# Reshaping a minibinder for a DUF317 protein

The target is a DUF317 domain-containing protein: MNIARHIALIDELCFRPFPAEHGPSDVGFGGPGHHVAVLETGDVPVGDPARRAVTVDQFEKGRDAVYEVLASRWGDVDPWNLQTVLLRTEREEIPGPWAWLAVRSGVAWLWEVRGTGRWLAVAVADRDPADAVRLLALVTETAPP

The starting design is a 77-residue minibinder: RRRRRRRLRREMRLFKEINELLQRLIERLRERARNGEDKESARKELKEILDRFEKLLRPGDIREMEIAIEILRRMLQ

Structure prediction before any mutation:
């Protein structure tokens, strides 16, 4: 796992113009007001929960290594629990990038990126056992709910 | 600073475990609510659980998070 590469990509996405349309990009996908970078993708077969758990642990270490670098620049943040966002989607409309993230990940490191008007969440997407485990960086101009 | 970041990472992992256990309990209660025989009881229990554990979805005392995990595990037995 290449943390320096992940940081360089996150830094670029903090200033990269957002796409006009939803769709794939060179780093993952995006759309109006957001980028999603897929920093890592697991290749564990569906139905192997022990191997999946090992991959999740590895990606969580990567997530936290990214945190160490970003926190040294932008300051420490508390863990953000996305479960409250997920529960709210059942009774109110939650902005697309945050609802999309909450269905896929339960926790994130979250910063408001000073001087950009953008928010960064770094998370491991592991909630759907039918989908690959991914390490994600979400960069968006939409404030968290 | 090193101890603070270790604590923050511990809280992150505790949140993940609480979230997983809570989601399993919520899904079990939703299934009972569709059952027909105890819909109202299941809905009331679901509301009580969400209210009870809402406080634990914020950064907080690690000891309380560990207690919440034990409570959730027992409820899922």
């Amino acid at each position: 796992m290449n943390i320096a590469r992940h940081i360089a990509l996150i830094d670029e996405l903090c200033f990269r113009p957002f796409p006009a349309e939803h769709g794939p990009s060179d780093v993952g996908f995006g759309g109006p007001g957001h980028h999603v970078a897929v920093l890592e993708t697991g290749d564990v077969p569906v139905g192997d929960p022990a191997r999946r758990a090992v991959t999740v642990d590895q990606f969580e270490k990567g997530r936290d290594a990214v945190y160490e670098v970003l926190a040294s620049r932008w300051g420490d943040v508390d863990p953000w629990n996305l479960q409250t966002v997920l529960l709210r989607t059942e009774r109110e409309e939650i902005p697309g990038p945050w609802a999309w993230l909450a269905v896929r990940s339960g926790v994130a490191w979250l910063w408001e990126v000073r001087g950009t008007g953008r928010w960064l969440a770094v998370a491991v997407a592991d909630r759907d056992p039918a989908d690959a485990v991914r390490l994600l960086a979400l960069v968006t101009e939409t404030a968290p709910p | 600073r090193r101890r603070r970041r270790r604590r923050l990472r511990r809280e992150m992992r505790l949140f993940k475990e609480i979230n997983e256990l809570l989601q399993r309990l919520i899904e079990r209660l939703r299934e009972r609510a569709r059952n027909g025989e105890d819909k109202e009881s299941a809905r009331k229990e679901l509301k009580e659980i969400l209210d009870r554990f809402e406080k634990l979805l914020r950064p907080g005392d690690i000891r309380e998070m560990e207690i919440a995990i034990e409570i959730l595990r027992r409820m899922l037995q």

The site on the target mixes acidic residues (Glu60, Asp64, Glu68, Asp76, Asp78, Asp126) with the rings of Tyr67, Pro79 and Trp109 and a polar stretch around Asn81 and Gln83. The binder meets it mainly with helix 1, joined by helix 2 and the following loop.

All structures and outcomes here are model predictions, untested by experiment. Each mutant is built on and compared with the incumbent, the best design so far.

## 1. Pro59

Problem: What does glutamate in place of Pro59 do in the binder's loop?

Solution: The mutant ranks about the same, so the starting design stays. Proline rests against target Asp78, while glutamate finds no lasting partner. That loop contact appears dispensable.

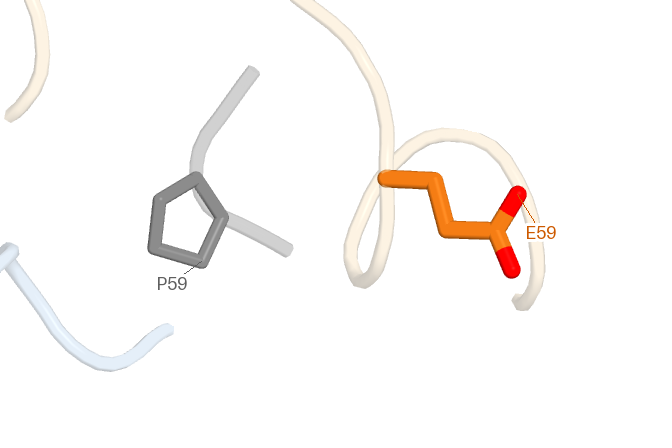
Glutamate in place of Pro59, with the old binder overlaid on the new pose; old side chains are gray, new ones orange and target residues blue, though none is near enough to draw here. Throughout, dashed lines are the polar contacts of just the one model drawn; the text counts only contacts that most of the models share.

## 2. Arg9

Problem: How does phenylalanine in place of Arg9 fare on the binder's helix 1?

Solution: It ranks better and becomes the incumbent. Arginine touches target Asp64 and forms a salt bridge with Glu68. Phenylalanine lies against both and also reaches target Tyr67 and Trp109. Packing among these aromatic rings probably outweighs the lost charge pair.

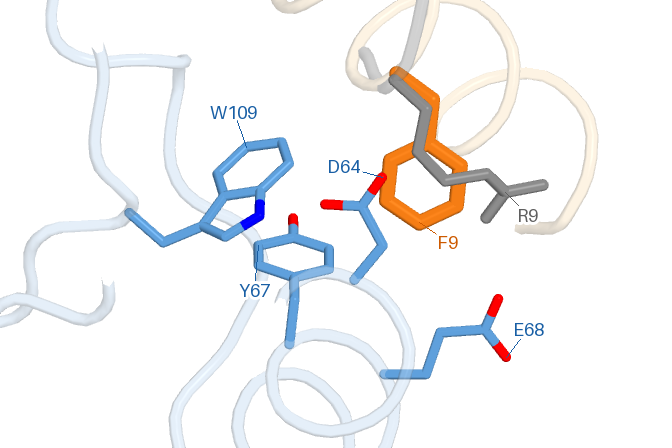
Phenylalanine in place of Arg9, with target Asp64, Tyr67, Glu68 and Trp109.

## 3. Arg5

Problem: What about asparagine in place of binder Arg5, one turn earlier?

Solution: The ranking hardly moves, and Arg5 stays. Arginine leans on target Tyr67 and pairs with Asp76, whereas the shorter asparagine only grazes them. This salt bridge seems to add little.

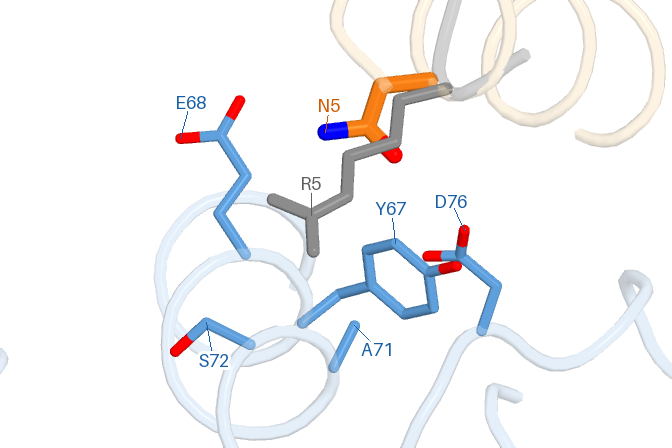
Asparagine in place of Arg5, near target Tyr67, Glu68 and Asp76.

## 4. Phe9 and Pro59

Problem: What happens when the binder has asparagine in place of Phe9 and methionine in place of Pro59?

Solution: The modelled interaction gets much weaker, and neither change is kept. Asn9 only brushes target Asp64, giving up the packing against Tyr67, Glu68 and Trp109, and Met59 makes no stable contact. Losing the ring is a plausible cause, though the pair does not isolate it.

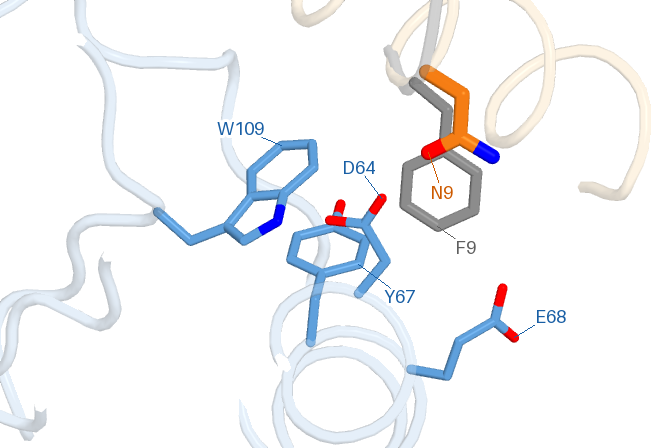
Asparagine in place of Phe9, with target Asp64, Tyr67, Glu68 and Trp109.

## 5. Met12

Problem: How does the binder's helix 1 respond to tryptophan in place of Met12?

Solution: This mutant ranks far lower and is dropped. Methionine sits among target Arg63, Pro79, Val107, Ala108 and Trp109. With tryptophan, the binder cannot be placed reliably, so there are no new contacts to read. The rigid double ring may be too bulky.

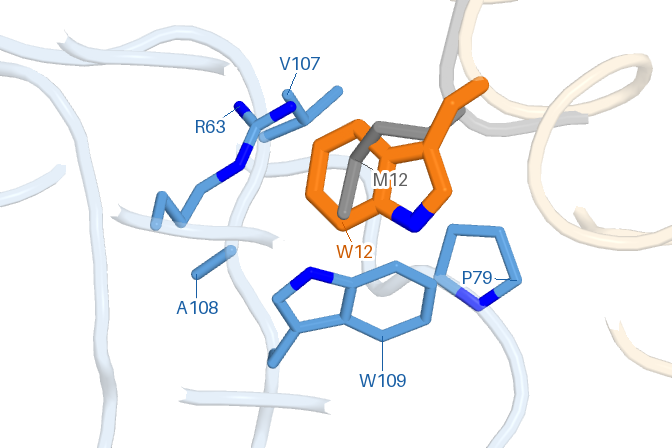
Tryptophan in place of Met12, with target Arg63, Pro79, Val107, Ala108 and Trp109.

## 6. Asn19

Problem: What follows from glutamate in place of binder Asn19, further along helix 1?

Solution: The calculation strongly disfavors it, so Asn19 stays. Asparagine hydrogen-bonds to target Asn81 and the backbone of Gly106. Glutamate loses both bonds, although it gains a salt bridge to target Arg127. Being longer and unable to donate a hydrogen bond, it probably cannot reproduce the amide's fit.

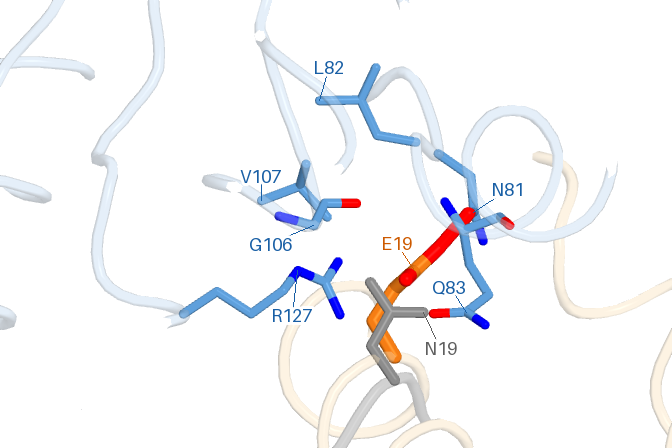
Glutamate in place of Asn19, near target Asn81, Gln83, Gly106 and Arg127.

## 7. Glu54

Problem: Does a charge reversal on the binder's helix 2, arginine in place of Glu54, matter?

Solution: The mutant ranks about level with the incumbent and is not adopted. Neither side chain holds a contact with the target, which likely explains the indifference.

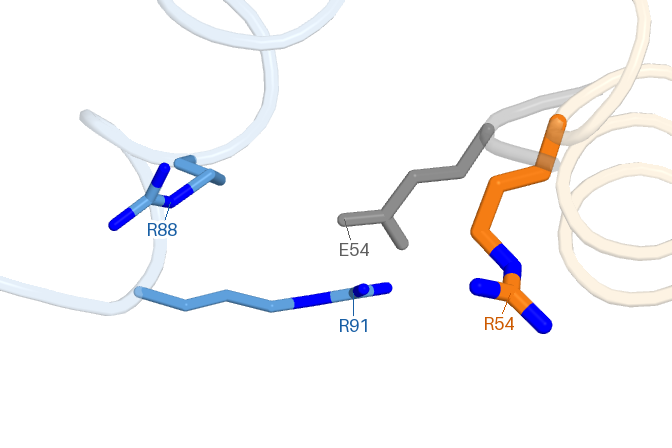
Arginine in place of Glu54, with target Arg88 and Arg91.

## 8. Asp51

Problem: What does glutamate in place of binder Asp51 do on the same helix?

Solution: The ranking is essentially unchanged, and Asp51 remains. The side chain grows by one carbon and keeps its charge, but still has no consistent partner on the target.

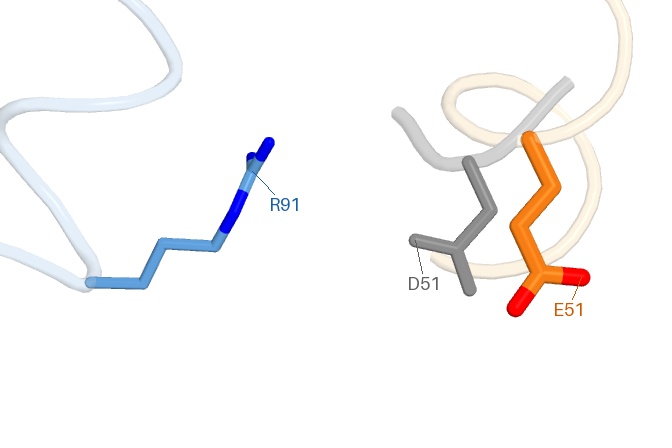
Glutamate in place of Asp51, with target Arg91.

## 9. Arg4

Problem: How does asparagine in place of Arg4 fare near the binder's N-terminus?

Solution: It ranks about the same, leaving the incumbent in place. By now Arg4 only skims target Asp76 and Asp78, so little seems lost when asparagine fails to engage them.

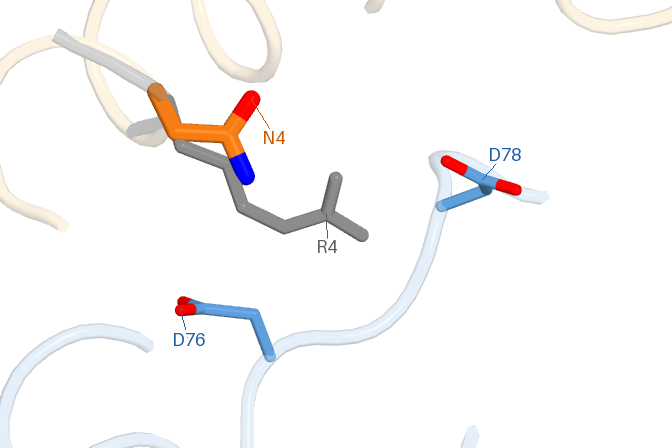
Asparagine in place of Arg4, with target Asp76 and Asp78.

## 10. Leu50 and Arg58

Problem: What comes of isoleucine in place of Leu50 on the binder's helix 2, plus histidine in place of Arg58 in its loop?

Solution: The mutant ranks higher, and both changes carry forward. Isoleucine rests on target Leu87 as leucine does, and histidine lightly touches target Thr84, where arginine has no settled contact. These small differences do not explain the gain, and neither change can be credited alone.

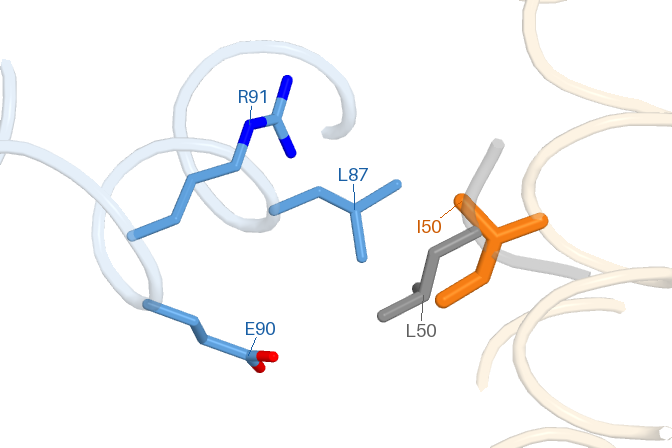
Isoleucine in place of Leu50, with target Leu87, Glu90 and Arg91.

## 11. Asn19 and Gln23

Problem: What if the binder's helix 1 carries methionine in place of Asn19 and serine in place of Gln23?

Solution: This is expected to be a much weaker binder, and it is set aside. The incumbent's amides hydrogen-bond to target Asn81, Gly106 and Gln83, while the mutant yields no trustworthy arrangement on the target. Methionine lacks the amide and serine may be too short, but their effects cannot be separated.

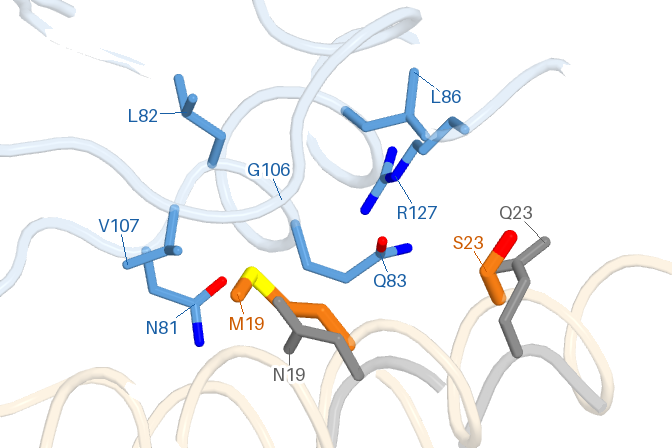
Methionine in place of Asn19 and serine in place of Gln23, near target Asn81, Gln83 and Gly106.

## 12. Phe15

Problem: What is the effect of serine in place of Phe15, midway along the binder's helix 1?

Solution: The mutant ranks far worse, so Phe15 stays. Its ring covers target Pro79, Asn81 and Val107, which serine scarcely reaches. This partly nonpolar surface appears to need more cover than a small polar side chain offers.

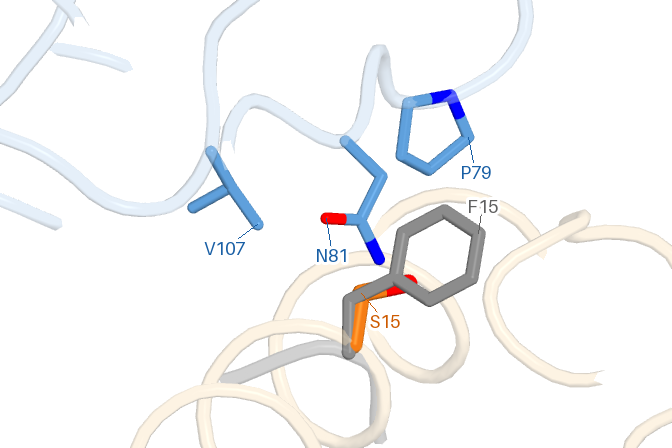
Serine in place of Phe15, with target Pro79, Asn81 and Val107.

## 13. Gln23 and Leu57

Problem: How does the binder fare with threonine in place of Gln23 and, on helix 2, tyrosine in place of Leu57?

Solution: The pair is heavily disfavored by the calculation and discarded. Thr23 loses the hydrogen bond to target Gln83. Leu57 fits against target Asn81, Gln83 and Thr84; tyrosine keeps Thr84, reaches Trp80, and hydrogen-bonds to Arg88 and, backbone to backbone, to Asn81. The new contacts evidently do not compensate, and either change could be responsible.

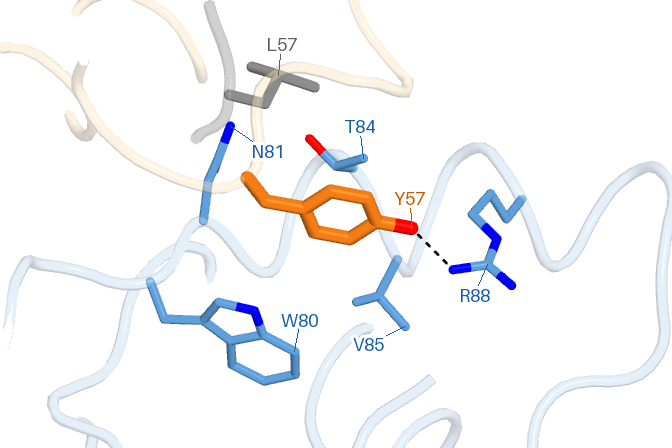
Tyrosine in place of Leu57, with the old binder overlaid on the new pose, near target Trp80, Asn81, Thr84 and Arg88.

## 14. Phe9 and Met12

Problem: What do asparagine in place of Phe9 and leucine in place of Met12 do together in the binder?

Solution: The modelled interaction gets weaker, and the incumbent stands. Asn9 loses the ring's contacts, and Leu12 keeps target Pro79 and Trp109 but not Arg63, Val107 or Ala108. Both mutants carrying Asn9 rank lower, which casts suspicion on it, while leucine's own effect is unknown.

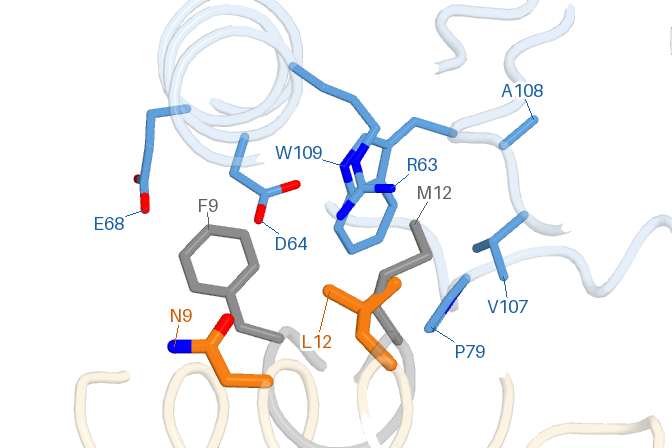
Leucine in place of Met12 and asparagine in place of Phe9, near target Asp64, Glu68, Pro79 and Trp109.

## 15. Leu8

Problem: What does alanine in place of Leu8 do on the binder's helix 1?

Solution: The ranking holds roughly steady, and Leu8 is retained. Leucine touches target Asp76, Pro79 and Trp109, and alanine keeps only Trp109. Binder Arg4 gains a hydrogen bond to the backbone of target Asp76, which may offset the loss.

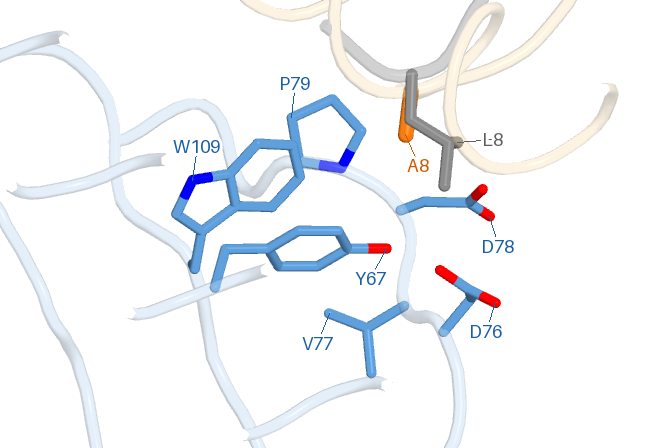
Alanine in place of Leu8, near target Asp76, Pro79 and Trp109.

## 16. Met12

Problem: And what about alanine in place of binder Met12, one turn along?

Solution: It ranks better and takes over as the incumbent. Alanine keeps target Pro79 and Trp109 while giving up Arg63, Val107 and Ala108, so the contacts alone do not explain the gain. Given the tryptophan result, space here may be tight, with a small, helix-friendly residue letting the binder settle more easily.

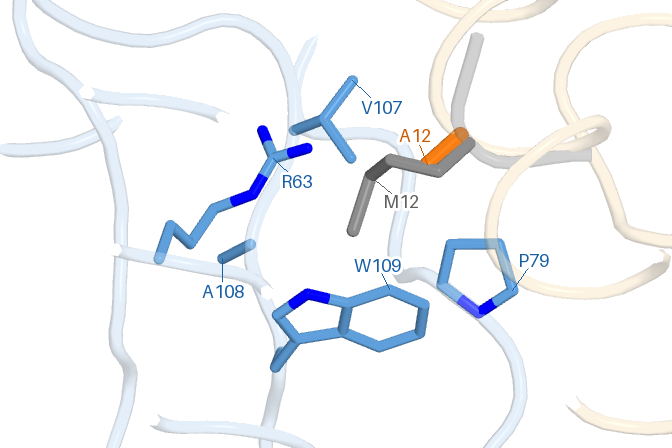
Alanine in place of Met12, with target Arg63, Pro79, Val107, Ala108 and Trp109.

## What the target wants

The best design overall carries Phe9, Ala12, Ile50 and His58: RRRRRRRLFREARLFKEINELLQRLIERLRERARNGEDKESARKELKEIIDRFEKLLHPGDIREMEIAIEILRRMLQ

It ranks far higher than the start, and its interface is predicted with confidence.

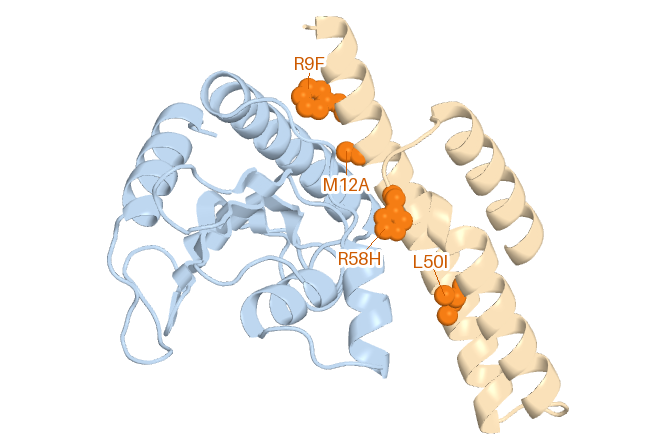
The final complex, with the target pale blue, the binder pale orange and side chains that differ from the start as orange spheres.

The predictions favor an interface carried by the binder's helix 1. They prefer an aromatic ring at position 9 against target Tyr67 and Trp109, a small residue at 12, and another ring at 15 over target Pro79. At 19 they favor asparagine, bonded to target Asn81 and the Gly106 backbone. Keeping binder Gln23 and Leu57 and adopting Ile50 with His58 are also favored, though only on the evidence of paired changes.

Binder positions 4, 5, 8, 51, 54 and 59 tolerate the single changes tried. The calculations argue against great bulk at 12, a small polar residue at 15 and probably at 9, and trading Asn19's hydrogen bonds for a charge. Acidic as this site is, the predictions appear to reward close fit and well-placed hydrogen bonds more than salt bridges.